The nanobody in this account covers a patch near the N-terminus of thioredoxin domain-containing protein 17, where an exposed strand runs beside a helix, with aromatic side chains between them and a pair of glutamates at one end. Every structure and binding effect described here was predicted by computation, and none was measured in a laboratory.

Target sequence: MVIKHHVEGYDNFRKFIDKFDSKGQVVHVYFCGSKLENGESWCDDCERAKPVIQQELEKADPNSHFVYVEVGDRPTWKDPNCPFRKDPKTKLMVLPTIVRWKCPQRLEGEQCEKPELVNMLFSEED

Starting nanobody: QVQLVETGGGLVQAGGSLRLSCAASGRTASRYSMAWFRQAPGTEREFVALINRRGSTLYADSVKGRFVISRDNDKNMAYLQMNSLKSEDTAIYYCGAIAVLYVAPDYVGKFVDYWGQGTQVTVSS

Residues are numbered sequentially along each chain, without an antibody numbering scheme. At the start, the nanobody's CDR3 loop lay along the target's strand around His5 and His6 and reached across to Phe16 and Phe20, while CDR2 faced the target's Glu8 and Glu70.

## Design 1: L101S

L101S, in CDR3, was predicted to weaken binding. Like the leucine, serine rested against the target's His6 and shared a backbone hydrogen bond with it, but the neighboring Val100 lost contact with the target's Phe16. The larger, nonpolar leucine may help seat this stretch of loop, and it was kept.

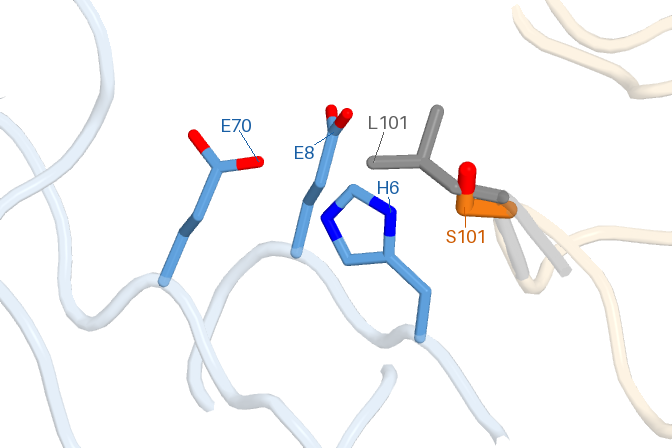
L101S near the target's His6, Glu8 and Glu70, with the old side chain gray, the new one orange and target residues blue. Dashes in these pictures mark polar contacts in a single prediction; the discussion ignores those that don't recur across predictions.

## Design 2: A104F and Y107S

Together, A104F and Y107S brought a large predicted loss and were dropped. In CDR3, Ala104 had hydrogen-bonded through its backbone to the target's His5, and Tyr107 had covered His5, Phe20 and His65. The variant had no reliable pose, so crowding by phenylalanine and lost packing from serine are only possible explanations.

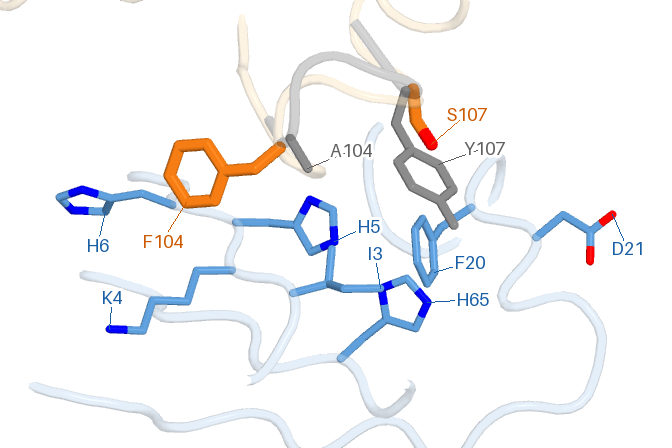
A104F and Y107S laid onto the earlier design's pose, near the target's His5, Phe20 and His65.

## Design 3: R54N

With R54N, predicted binding was sharply reduced, and the starting design stayed in place. Arg54, in CDR2, had formed salt bridges with the target's Glu8 and Glu70, despite the like charge of Lys35 nearby. No dependable pose emerged for the mutant, but short, neutral asparagine cannot supply that charge pairing.

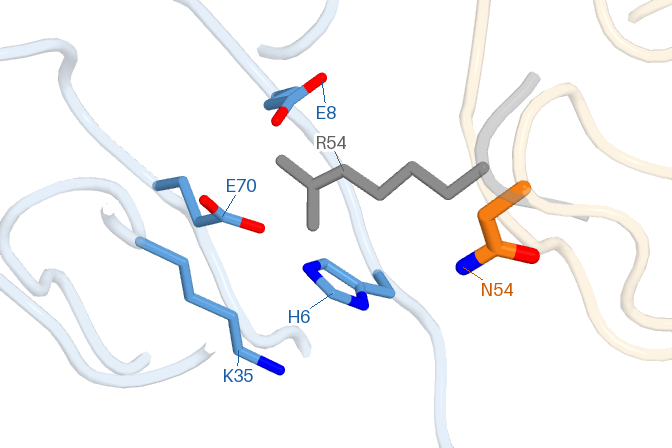
R54N near the target's Glu8, Lys35 and Glu70.

## Design 4: R54H and L101R

The pair R54H and L101R was strongly disfavored by the calculation and set aside. Histidine is mostly neutral, a poor stand-in for arginine beside the target's glutamates, while the new arginine put a charge where leucine had lain against His6. The complex could not be placed with confidence, and either mutation could be responsible.

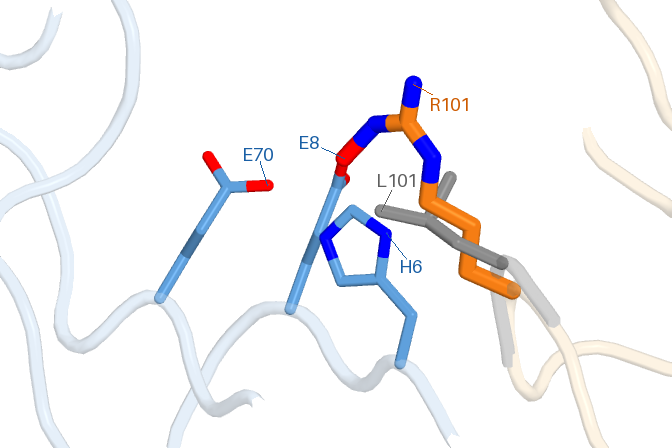
L101R near the target's His6, Glu8 and Glu70.

## Design 5: I98L

I98L gave a predicted gain and became the best design so far. Neither side chain at this CDR3 position touched the target consistently. The only new interaction brought the nanobody's Lys110 near the target's Lys23, a meeting of like charges that does not explain the gain. Leucine may have altered how the loop sat.

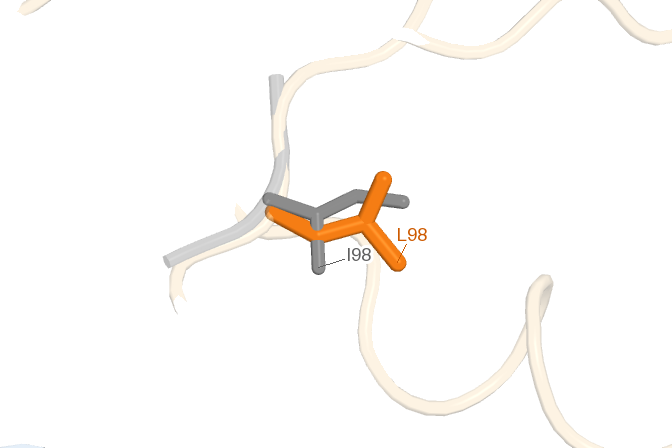
I98L, with no target residue close enough to be drawn.

## Design 6: Y32L and A99G

Adding Y32L and A99G was predicted to strengthen binding, and both were carried forward. Position 32, in CDR1, had no lasting target contact before or after. In CDR3, Ala99 had only grazed Asn12 and Lys15 on the target's helix, whereas Gly99 made a backbone hydrogen bond to Asn12. Losing the methyl group may have allowed a closer approach, though neither mutation was tested alone.

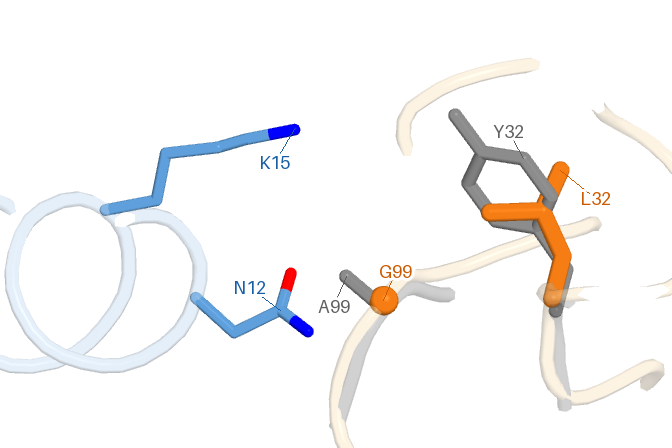
A99G and Y32L, shown with the target's Asn12 and Lys15.

## Design 7: R54N

R54N, now made on the updated nanobody, was predicted to bind worse, so arginine stayed. Here Arg54 had paired with the target's Glu70, while Asn54 made no stable contact. The nanobody's Lys110 also moved away from the target's Lys23. The salt bridge seems to have been worth more than relief from nearby positive charges.

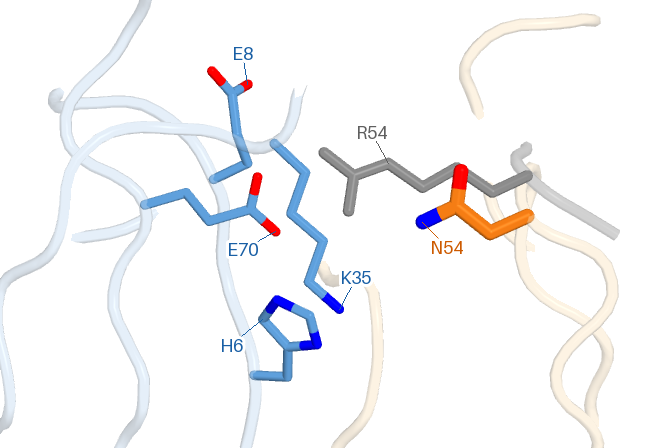
R54N beside the target's Glu8, Lys35 and Glu70.

## Design 8: L58E

Predicted binding improved with L58E, making this the best design so far. Neither leucine nor glutamate at this CDR2 position engaged the target steadily. Elsewhere, the nanobody's Tyr107 gained packing against the target's Ile3, but the contacts show no clear link between that change and the mutation.

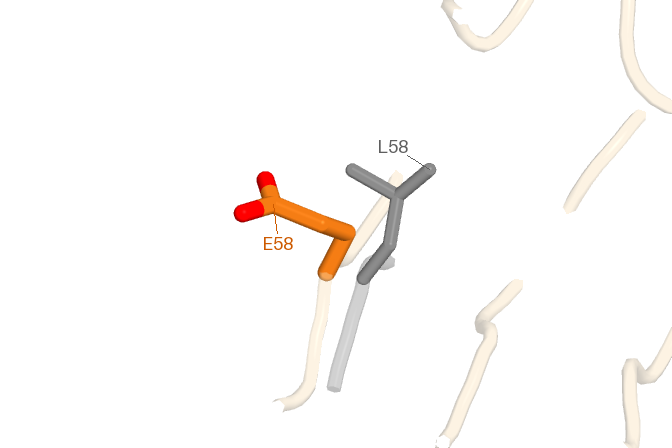
L58E, with no target residue near enough to be shown.

## Design 9: R53L and F111K

Combining R53L and F111K produced a large predicted loss, and neither was kept. In CDR2, leucine gave up the salt bridge from Arg53 to the target's Glu8. In CDR3, Phe111 had nestled against the target's Phe16, Lys19 and Phe20. Lysine still touched the rings and hydrogen-bonded to the backbone of Phe16 and Lys19, but the nanobody's Lys110 lost its backbone bond to Lys19. A charged chain probably suits this aromatic patch poorly, though the lost salt bridge could matter as much.

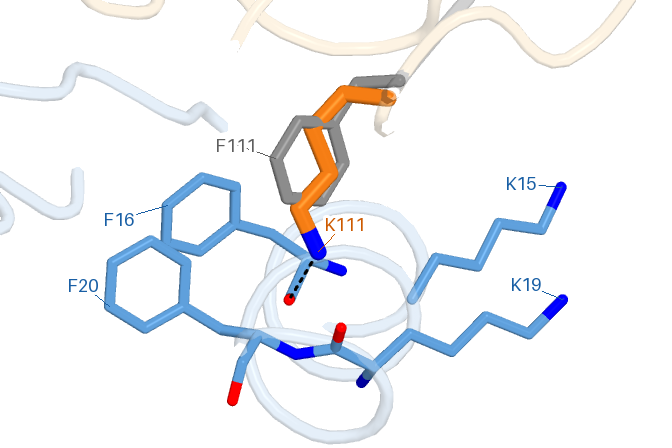
F111K among the target's Lys15, Phe16, Lys19 and Phe20.

## Design 10: G99D and Y102N

The calculation strongly disfavored G99D with Y102N, and both were discarded. Asp99 gained a salt bridge to the target's Lys15, but only packed against Asn12 where glycine had hydrogen-bonded. In CDR3, Asn102 kept the backbone bond to the target's His6 while losing the tyrosine's packing on Lys4. The nanobody's Ala104 also lost a backbone bond to Lys4, and Tyr107 left Ile3. A new charge pair apparently could not offset the looser fit.

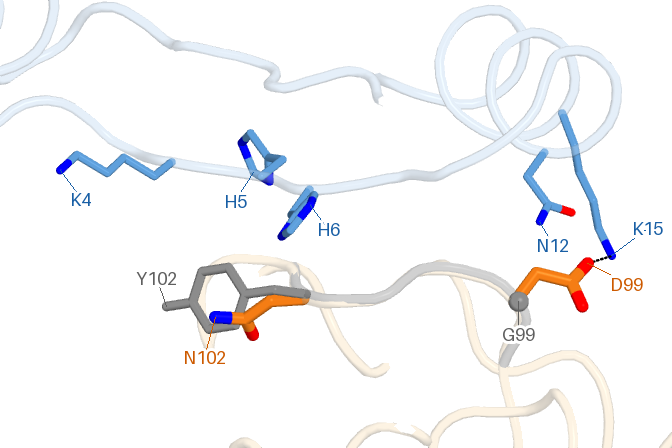
Y102N and G99D near the target's Lys4, His6, Asn12 and Lys15.

## Design 11: R54K and Y102D

R54K with Y102D was predicted to bind far worse, leaving the best design so far unchanged. Lysine preserved the charge that had faced the target's Glu70, while aspartate removed the ring that had lain on Lys4. The missing ring is a plausible cause, but without a trustworthy pose or separate mutants it remains a guess.

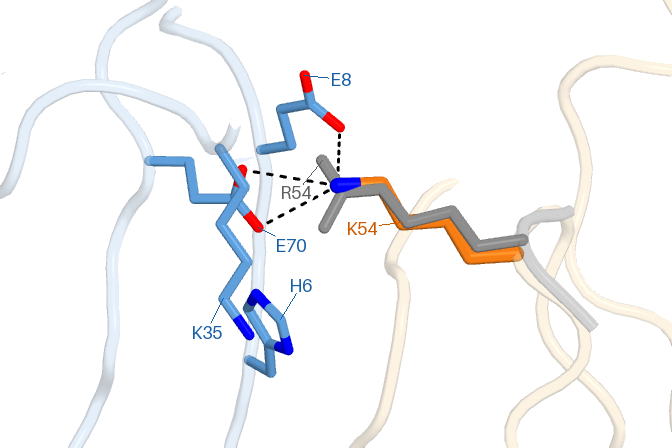
R54K near the target's Glu8, Lys35 and Glu70.

## Design 12: R53K and Y107I

R53K and Y107I yielded a predicted gain, and both were adopted. Lys53 kept the salt bridge to the target's Glu8, and the nanobody's Arg54 now reached Glu8 as well as Glu70. Ile107 still packed against the target's His5 and Phe20 but gave up Ile3 and His65, and the nanobody's Ala104 lost its backbone bond to Lys4. Better charge pairing may have outweighed these losses, though the two mutations cannot be judged separately.

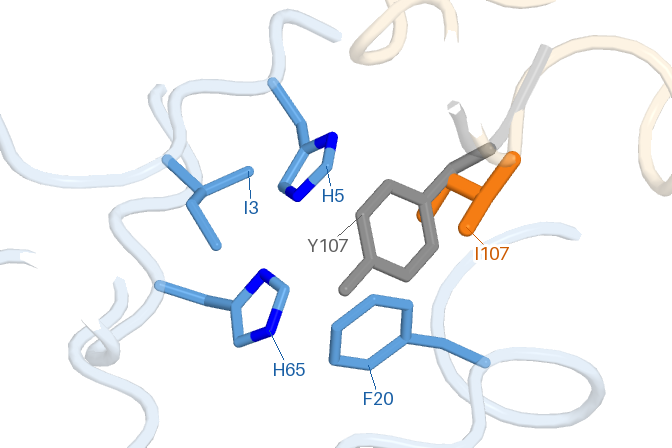
Y107I near the target's Ile3, His5, Phe20 and His65.

## Design 13: R54K and G99K

Predicted binding fell steeply with R54K and G99K, so neither was retained. Lys54 maintained the salt bridges to the target's Glu8 and Glu70. Lys99, however, lost glycine's hydrogen bond to Asn12 and set a positive charge beside the target's Lys15. That makes position 99 the likelier culprit, without clearing lysine at 54.

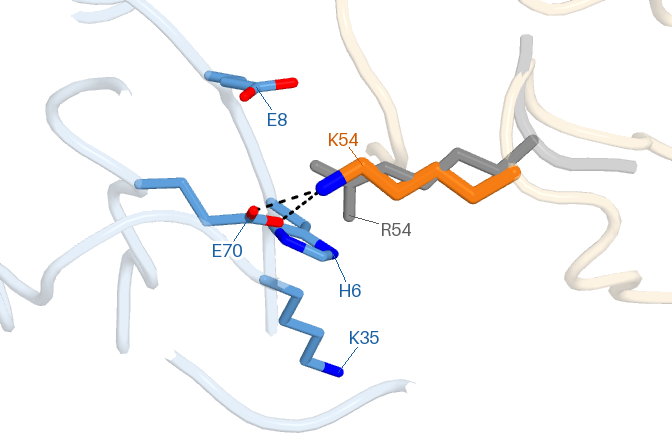
R54K alongside the target's Glu8, Lys35 and Glu70.

## Design 14: L101K and A104G

L101K and A104G were together predicted to weaken binding greatly and were left behind. Leucine had packed on the target's His6, and the alanine backbone had bonded to His5. The new pose was too uncertain to read. Lysine adds charge at a packing position and glycine adds flexibility, and either might unsettle the loop.

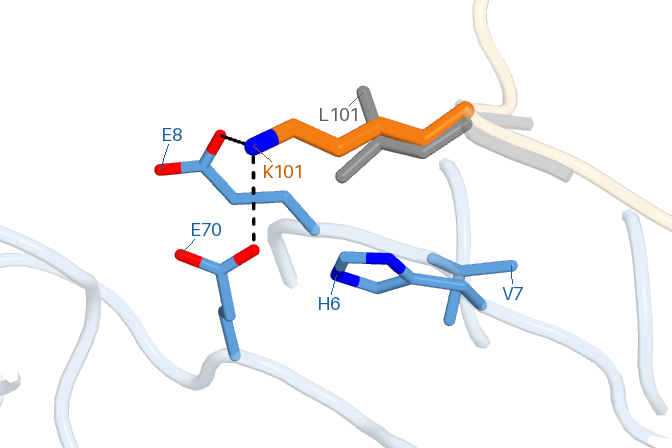
L101K near the target's His6, Val7, Glu8 and Glu70.

## Design 15: L101N and F111W

For L101N with F111W, the result was a large predicted loss, and both were rejected. Asn101 kept its contacts with the target's His6 and added a hydrogen bond to the backbone of Glu8. Trp111 extended its packing to the target's Lys15 and bonded to the helix backbone. Meanwhile, the nanobody's Val100 lost Phe16, as it had with L101S, and Ile107 lost His5. The new contacts may have come at the cost of the loop's overall fit.

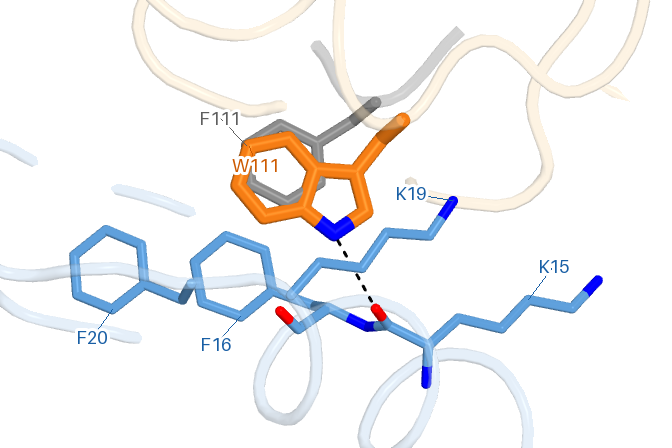
F111W among the target's Lys15, Phe16, Lys19 and Phe20.

## What this target wants from a binder

The best design overall was design 12, carrying Y32L, R53K, L58E, I98L, A99G and Y107I. It had a confidently modelled interface and was predicted to bind far better than the starting nanobody.

Final nanobody: QVQLVETGGGLVQAGGSLRLSCAASGRTASRLSMAWFRQAPGTEREFVALINKRGSTEYADSVKGRFVISRDNDKNMAYLQMNSLKSEDTAIYYCGALGVLYVAPDIVGKFVDYWGQGTQVTVSS

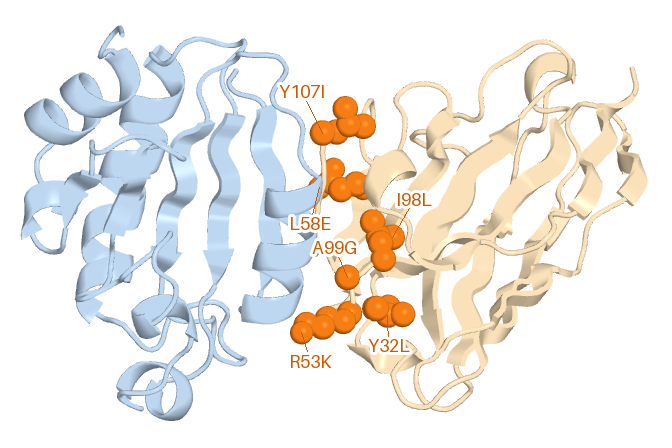
The final complex, with the target pale blue, the nanobody pale orange and the side chains that differ from the start as orange spheres.

The predictions favor a CDR3 that follows the target's strand, with backbone bonds from Leu101 and Tyr102 to His6 and from Ala104 to His5, and with the ring of Tyr102 against Lys4. They also favor nonpolar cover for the target's Phe16 and Phe20, supplied by Val100, Val103, Ile107 and Phe111. Along the target's helix, Gly99 bonded to Asn12, Asp113 paired with Lys15, and the backbone of Lys110 bonded to Lys19.

Facing the target's Glu8 and Glu70, the calculations prefer positive side chains: lysine or arginine at 53, and arginine at 54. Positions without steady target contact deserve attention too, since Leu98 and Glu58 each improved predicted binding.

The clearest things to avoid, by these predictions, are a short neutral residue at 54 and a small polar one at 101. Charged residues at 99, 101 or 111, and small polar replacements for Tyr102, were disfavored too, though only in paired mutations. New hydrogen bonds and salt bridges brought no predicted gain in designs that also lost packing along CDR3.